Side-chain replacements in a minibinder modelled against phosphopantetheine adenylyltransferase

The target was an actinomycete phosphopantetheine adenylyltransferase, an enzyme of coenzyme A biosynthesis. Its site combined a helical surface of nonpolar and polar side chains with neighbouring strands and loops, including an arginine-rich stretch near the C-terminus.

Target sequence: MAPAHGSLAIYPGTFDPFTPGHRDLVARARVMFDQVIVLLAVNADKRPTAEATVRAARVRDAMPAAWGNVEVDTWTGLTAAYCVRRGATVIVRGVRRAADLRQEYQLAAMNEQLGIQTVWLPSRPELAATSSTVAREYRSARGERPLRPQSKNARDAP

The binder had 89 residues in three helices and started from this sequence: GDEEQTAKIDAVINAAASKKIDELREALKTGKGVRTFEDIINAFAEMKKNAPDEIRAAAKELGVDLDEDDFEWATAMLIDKFDDFELNI

Structure prediction before any mutation:
């Protein structure tokens, strides 16, 4: 009797930061599933675990309290291992661009072999962040001269 | 131009990433050395360790010349792709 627990989806990400685009995706997922877990993926090798607790609190604060079927959790390790622990078989992912679909397909295909289905939700164009912002943060974190790609190649997003 | 080189570097990164992820998926499918979640984690550690060699191989196959700065950037981006992929499995 699978439906006795209701449907559950895992929405994994680093959420550093949790953006309006991420929140919009949670808003859409929570009406599709009985419960949604926003899962902060923690790479303990790169960041202190205590930092993830602060990020989780920020993510909780960024969402309405009225969203009673949305939970925020943190996890170190594979999202698939988390899914097994929680009895979840569905991961939700946002897709921003068609160019990302090859990598998203590879991820979905890997998770399928682990018993996990993927649901893709297209990001709303007006909420999408550009990849050049992520690249600039990466360069700054390394303390080095700017690296590729340049923002002009990404074209300022519409 | 600079945009053209950036696109070539992206192609190198994506080809290297796709190749290694597909190899891992096949290993998991056949059970050859990859059967558990820990095996998957260890495989990603090895893939990140070998990222410079994978960038060199992919650049050679695609005929893309990488100067030192481009090579370092491509390697860092490949490692980030592996990290991102691993966190989302």
């Amino acid at each position: 009797m699978a439906p006795a627990h209701g449907s559950l989806a895992i929405y994994p990400g680093t959420f550093d930061p949790f953006t309006p685009g991420h929140r919009d995706l949670v808003a859409r997922a929570r009406v599709m599933f009985d419960q949604v877990i926003v899962l902060l993926a923690v790479n303990a090798d790169k960041r202190p675990t205590a930092e993830a607790t602060v990020r989780a609190a920020r993510v909780r604060d960024a969402m309405p309290a009225a969203w009673g079927n949305v939970e925020v959790d943190t996890w170190t390790g594979l999202t698939a291992a988390y899914c097994v622990r929680r009895g979840a078989t569905v991961i939700v992912r946002g897709v921003r661009r068609a160019a990302d679909l090859r990598q998203e397909y590879q991820l979905a295909a890997m998770n399928e072999q682990l018993g996990i289905q993927t649901v893709w939700l297209p990001s709303r164009p007006e909420l999408a962040a550009t990849s050049s912002t992520v690249a600039r943060e990466y360069r700054s974190a390394r303390g080095e001269r700017p690296l590729r790609p340049q923002s002009k190649n990404a074209r300022d997003a519409p | 131009g600079d945009e053209e080189q950036t696109a070539k570097i992206d192609a190198v990164i994506n080809a290297a990433a796709s190749k290694k992820i597909d190899e891992l998926r096949e290993a998991l499918k056949t059970g050859k050395g990859v059967r558990t979640f820990e095996d998957i984690i260890n495989a990603f550690a090895e893939m990140k360790k070998n990222a410079p060699d994978e960038i060199r191989a992919a650049a050679k196959e695609l005929g893309v010349d990488l100067d030192e700065d481009d090579f370092e950037w491509a390697t860092a981006m490949l490692i980030d792709k592996f990290d991102d992929f691993e966190l989302n499995i």

Binding was never measured, and every structure and outcome here was computed by a predictive model. Each step made one or more replacements in the best design so far, called the reference, and was judged against it.

The first step changed binder Phe37 to Ala in helix 2, where the ring had lain against target Leu78, Ala80, Ala81, Val84 and Leu114. This was predicted to be harmful. Alanine reached only Leu78, probably leaving most of that nonpolar patch uncovered.

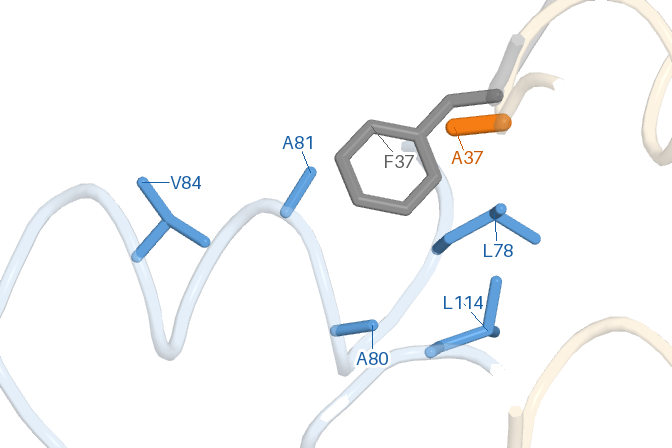
Binder Phe37 to Ala, with the old side chain gray, the new one orange, and target Leu78, Ala80, Ala81, Val84 and Leu114 blue. In every panel, a dashed line is a polar contact in that particular model; a bond that most other predictions lack is treated as absent in the text.

Next came Asp84 to Pro, at a position in binder helix 3 with no consistent target contact. The prediction was for a harmful effect, and the variant could not be placed reliably. Proline lacks an amide hydrogen and constrains the backbone, so it may have distorted the helix.

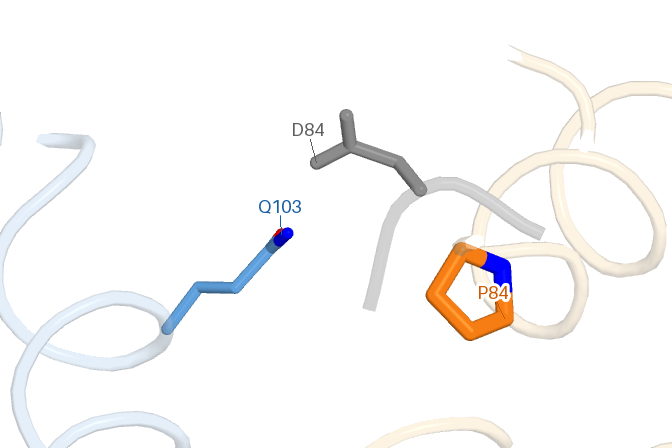
Binder Asp84 to Pro near target Gln103, overlaid on the reference pose.

In helix 1, binder Arg25, which touched target Ala109, Met110 and Gln113, was changed to Phe. The replacement was predicted to be helpful, and this variant became the reference. The ring retained Ala109 and Met110, and binder Leu28 also reached that methionine. A nonpolar side chain presumably suited these neighbours better than a charged one.

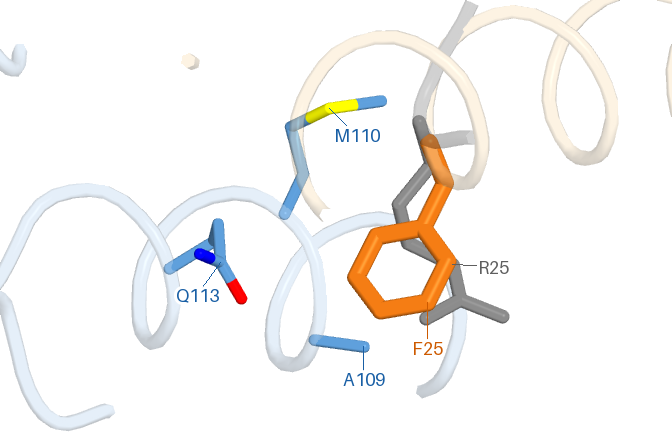
Binder Arg25 to Phe beside target Ala109, Met110 and Gln113.

The fourth step combined Ile21 to Asn, Asp80 to Thr and Asp83 to Gln. Binder Ile21 had rested on target Gln106, binder Asp80 had no stable partner in this reference, and binder Asp83 formed a salt bridge with target Lys46. The set was predicted to be very harmful, and no dependable binding arrangement emerged. Lost packing or lost charge pairing could each have contributed.

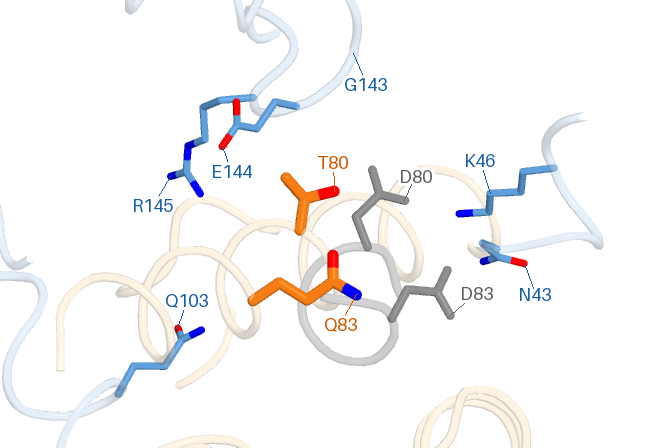
Binder Asp80 to Thr and Asp83 to Gln on the reference pose, near target Asn43, Lys46, Gln103 and Arg145.

Binder Ile40 and Ile41 were then both changed to Phe. Each had touched target Leu78, and the former also met target Leu114. The predicted effect was severely harmful. The binder shifted, with its Phe40 against target Met110 and Leu114 and its Phe41 lacking a regular partner. The two rings were perhaps too bulky to settle around target Leu78.

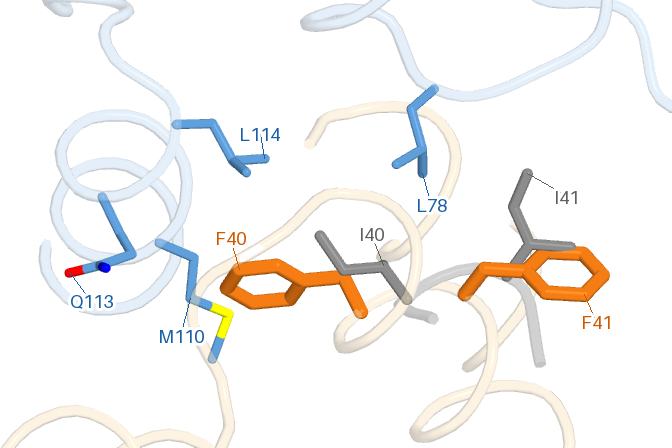
Binder Ile40 to Phe and Ile41 to Phe, with target Leu78, Met110, Gln113 and Leu114.

The sixth step, Leu28 to Ile, altered a binder residue spanning target Met110, Gln113 and Leu114. It was predicted to be harmful. Isoleucine kept only Met110, and binder Ser18 lost a hydrogen bond to target Gln106. Because the two side chains are isomers, the likely cause was shape, with branching near the backbone fitting less well.

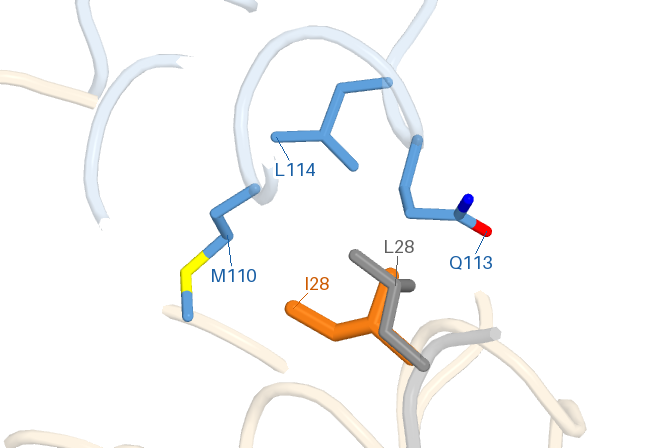
Binder Leu28 to Ile beside target Met110, Gln113 and Leu114.

Asp2 to Gln and Ile89 to Tyr changed both ends of the binder. The aspartate had paired with target Arg148, while the isoleucine touched target Met110 and made main-chain hydrogen bonds with target Thr79 and Ala80. Together they were predicted to be very harmful. The salt bridge disappeared, and the tyrosine kept the main-chain bonds while meeting target Leu78, Met110 and Asn111. Its bulk may explain why the binder moved and its Leu28 and Ile40 left target Leu114.

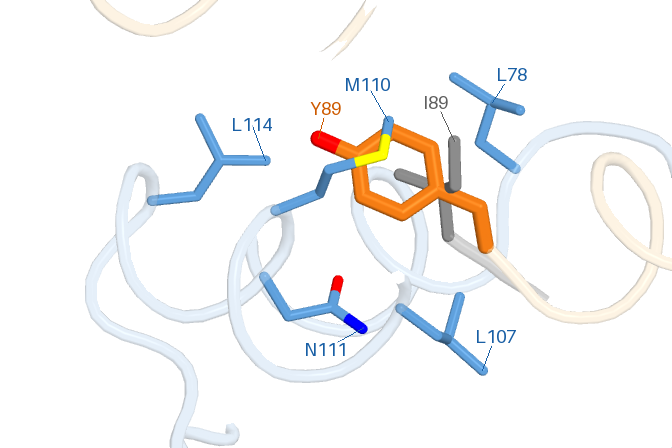
Binder Ile89 to Tyr among target Leu78, Leu107, Met110, Asn111 and Leu114.

The eighth step paired binder Asp80 to Glu with Phe85 to Ser. The aspartate had no lasting contact, whereas the ring sat against target Gln103, Gln106, Leu107 and Met110. A strongly harmful effect was predicted, and the binder's placement became uncertain. Exchanging a large nonpolar group for a small polar one seemed the likelier cause, though it was not tested alone.

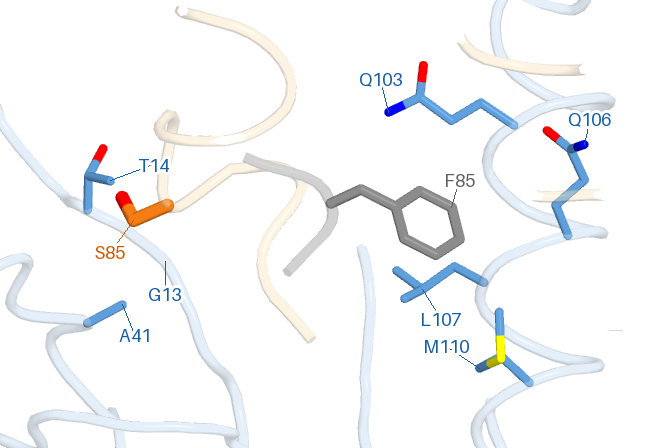
Binder Phe85 to Ser on the reference pose, near target Gln103, Gln106, Leu107 and Met110.

Binder Ile9 to Val, Asp84 to Leu and Phe85 to Asn followed. The isoleucine had leaned on target Arg148, the aspartate grazed target Gln103, and the ring occupied the patch just described. This combination was predicted to be very harmful. In a shifted pose, the valine scarcely reached Arg148, the leucine met target Leu78, and the asparagine hydrogen-bonded to target Asn43. Hydrogen bonds from binder Leu87 to target Thr79 and binder Asn88 to target Arg93 were lost, suggesting a displaced binder C-terminus.

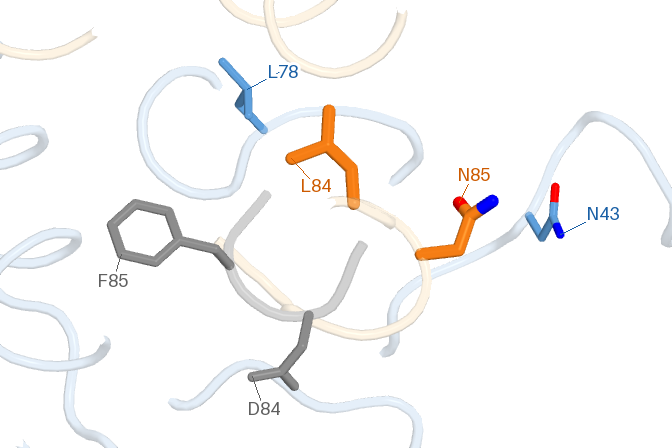
Binder Phe85 to Asn and Asp84 to Leu near target Asn43 and Leu78, with the reference overlaid on the new pose.

The tenth step introduced binder Ile40 to Leu, Lys81 to Arg and Phe85 to Ala. The isoleucine had contacted target Leu78 and Leu114, the lysine brushed target Gln103, and the ring covered its usual patch. The result was predicted to be harmful. Leucine and arginine reproduced their predecessors' contacts, but alanine only skimmed target Leu107, which binder Asn88 also stopped packing against. The missing ring was a plausible contributor.

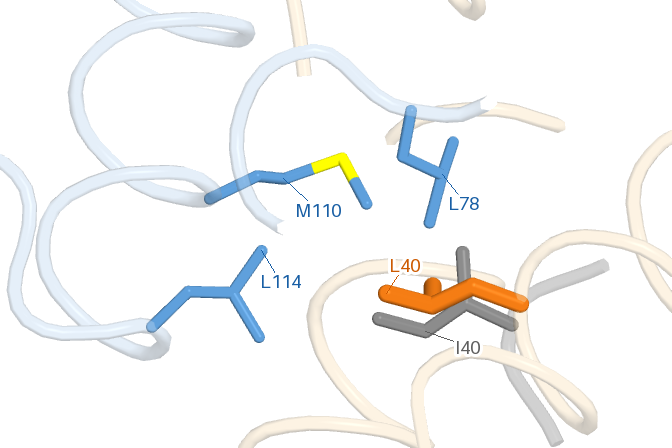
Binder Ile40 to Leu beside target Leu78, Met110 and Leu114.

Binder Asp2, the salt-bridge partner of target Arg148, was next changed to Asn, and binder Leu24, which lay on target Met110, to Ala. The pair was predicted to be harmful. Asparagine hydrogen-bonded to the arginine, alanine hardly reached the methionine, and binder Leu28 lost target Gln113 and Leu114. New contacts elsewhere, including a salt bridge from binder Asp22 to target Arg102, apparently did not offset the thinner packing.

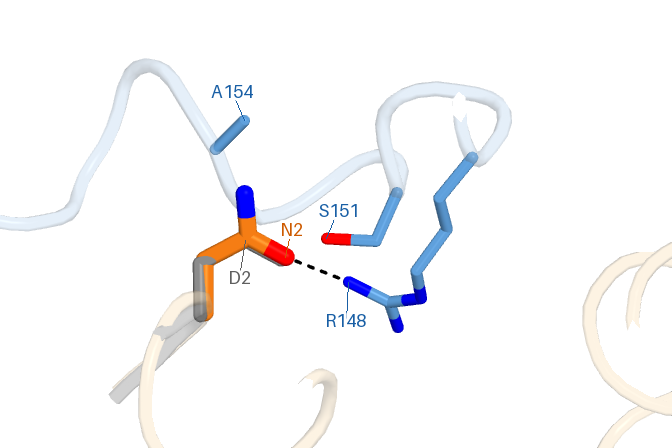
Binder Asp2 to Asn near target Arg148, Ser151 and Ala154, with the reference overlaid on the new pose.

The twelfth step comprised binder Asp10 to Glu, Lys29 to Arg and Phe85 to Tyr. The aspartate had no regular partner, the lysine touched target Gln113, and the ring met target Gln103, Gln106, Leu107 and Met110. These were predicted to be harmless but no improvement, so the reference stayed. Glutamate and arginine behaved like the old residues, while tyrosine gave up Met110 and added a hydrogen bond to Gln106. The similar chemistry probably preserved the fit.

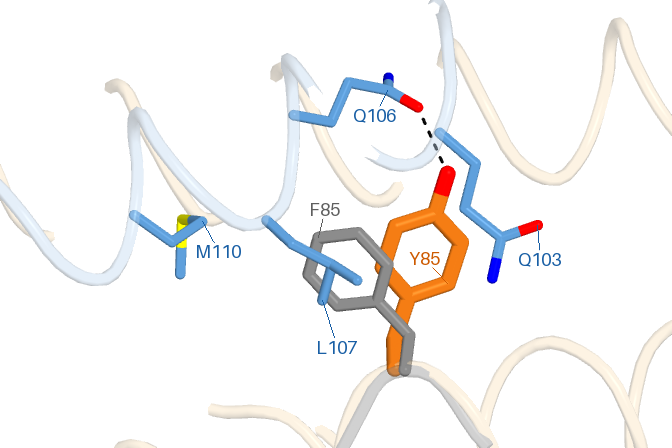
Binder Phe85 to Tyr with target Gln103, Gln106, Leu107 and Met110.

Binder Trp73 to Arg was then combined with Phe85 to Trp. The former position had covered target Leu147, Arg148 and Pro149, and the latter the patch around target Leu107. In the prediction this was harmless, though no better, and it was not carried forward. The binder shifted, its Arg73 found no stable partner, and its Asp70 lost a salt bridge to target Arg148. The new tryptophan kept all the phenylalanine's partners, suggesting room for a larger ring, although opposing effects may have cancelled.

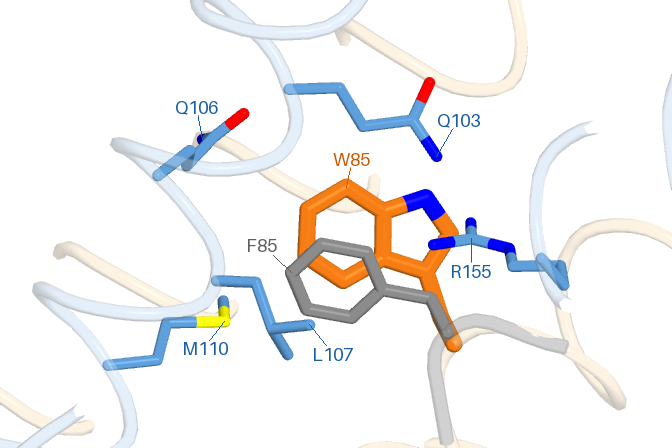
Binder Phe85 to Trp with target Gln103, Gln106, Leu107, Met110 and Arg155.

The fourteenth step changed binder Phe25, on target Ala109 and Met110, to Leu, and binder Phe85, on the patch around target Leu107, to Ile. The pair was predicted to be helpful and entered the reference. Leucine kept both partners, whereas isoleucine touched only target Gln103 and binder Leu28 lost target Leu114. These contacts did not explain the gain, and neither replacement could be credited alone.

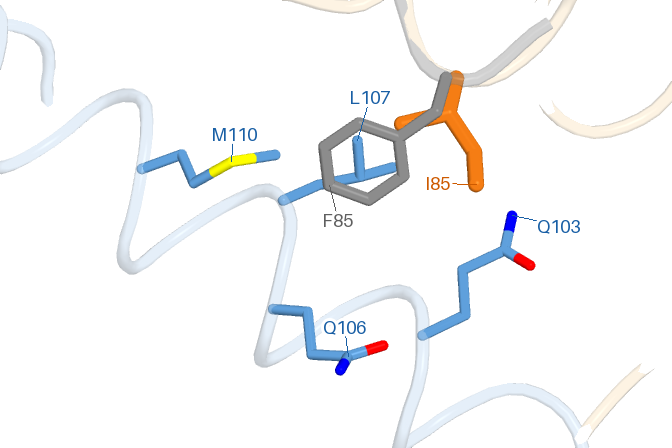
Binder Phe85 to Ile with target Gln103, Gln106, Leu107 and Met110.

Binder Ile21 to Tyr and Ile89 to Val came next. The first isoleucine had touched target Gln106; the second lay on target Leu107 and Met110 and bonded through its backbone to target Thr79 and Ala80. The predicted outcome was very harmful. With no trustworthy pose, the cause remained unclear, although the shorter valine may have seated the C-terminus poorly.

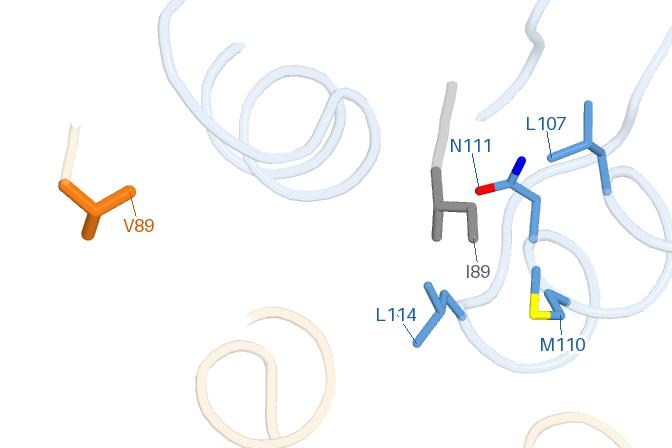
Binder Ile89 to Val on the reference pose, near target Leu107, Met110, Asn111 and Leu114.

The sixteenth step joined binder Asp22 to Ser with Ile40 to Leu. The aspartate had hydrogen-bonded to target Gln106, and the isoleucine rested on target Leu78 and Leu114. This was predicted to be severely harmful. Leucine retained both partners, but serine barely reached Gln106, and hydrogen bonds from binder Ser18 to that glutamine and binder Lys81 to target Gln103 vanished. A disrupted polar network was a likely cause, though a cost from leucine could not be excluded.

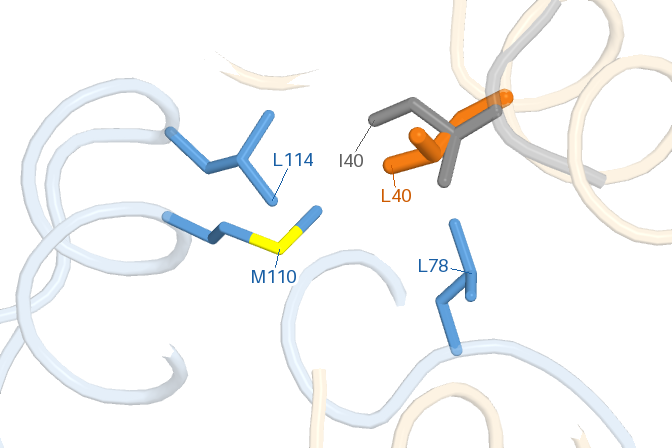
Binder Ile40 to Leu near target Leu78, Met110 and Leu114.

Binder Gln5 to Met, Ile21 to Tyr and Ile85 to Phe were then made together. The glutamine had no consistent contact, and the isoleucines touched target Gln106 and Gln103, respectively. Predicted to be helpful, the set became the reference. Methionine lay along target Arg148, tyrosine spanned target Gln103, Gln106 and Met110, and the restored ring regained its patch. Broader packing probably helped, with no single replacement isolated. That tyrosine was accommodated here cast more suspicion on valine in the fifteenth step, although the surroundings differed.

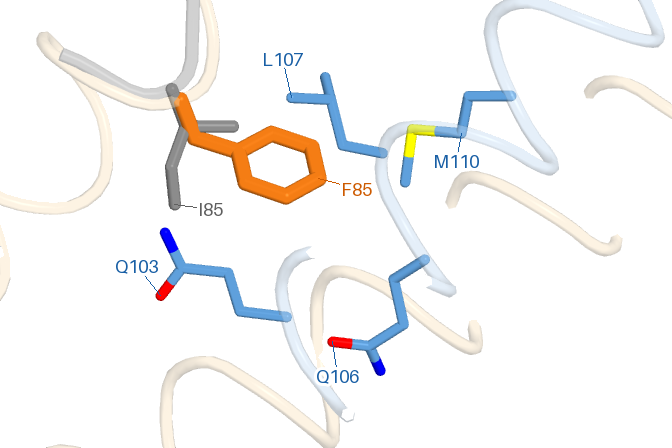
Binder Ile85 to Phe with target Gln103, Gln106, Leu107 and Met110.

The eighteenth step made binder Asp2 to Ser, Ile9 to Glu and Asp70 to Gln. The first had touched target Gln150, the second leaned on target Arg148, and the third formed a salt bridge with that arginine. The changes were predicted to be harmless, without gain, and were not kept. Serine and glutamine only grazed the target, and binder Met5 left the arginine, but binder Glu9 and Asp10 formed salt bridges to it, possibly compensating.

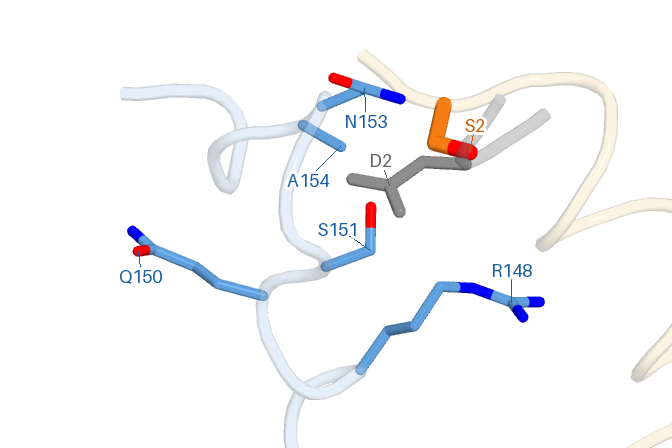
Binder Asp2 to Ser near target Arg148, Gln150, Ser151, Asn153 and Ala154.

The best design overall came from the seventeenth step and was predicted to be far better than the start. Its net replacements were Gln5 to Met, Ile21 to Tyr and Arg25 to Leu.

Final sequence: GDEEMTAKIDAVINAAASKKYDELLEALKTGKGVRTFEDIINAFAEMKKNAPDEIRAAAKELGVDLDEDDFEWATAMLIDKFDDFELNI

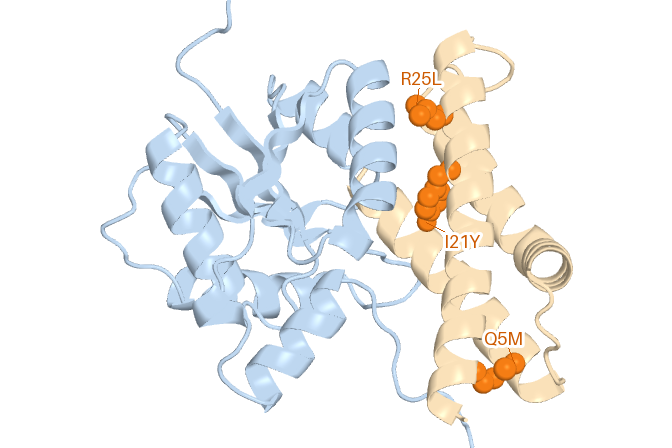
The final complex, with the target pale blue, the binder pale orange and side chains differing from the start as orange spheres.

Overall, the predictions favored nonpolar cover for the target's helical surface. Binder Phe37, Ile40 and Ile41 surrounded target Leu78, while binder Tyr21, Leu24, Leu25 and Leu28 gathered around target Met110. Binder position 85 suited a sizeable hydrophobic or aromatic side chain, with Phe in the best design. Among polar contacts, they favored keeping binder Ser18 and Asp22 at target Gln106, binder Asp83 at target Lys46, and the binder's last three residues bonded to target Thr79, Ala80, Arg93 and Asn111. Contacts around target Arg148 appeared more interchangeable.

The predictions argued against Ala37, Ile28 and Pro84 in the binder. Less certainly, because they came in combinations, they also disfavored Ala, Ser or Asn at binder position 85, paired rings at 40 and 41, shorter side chains at 22 and 24, and Tyr or Val in place of Ile89.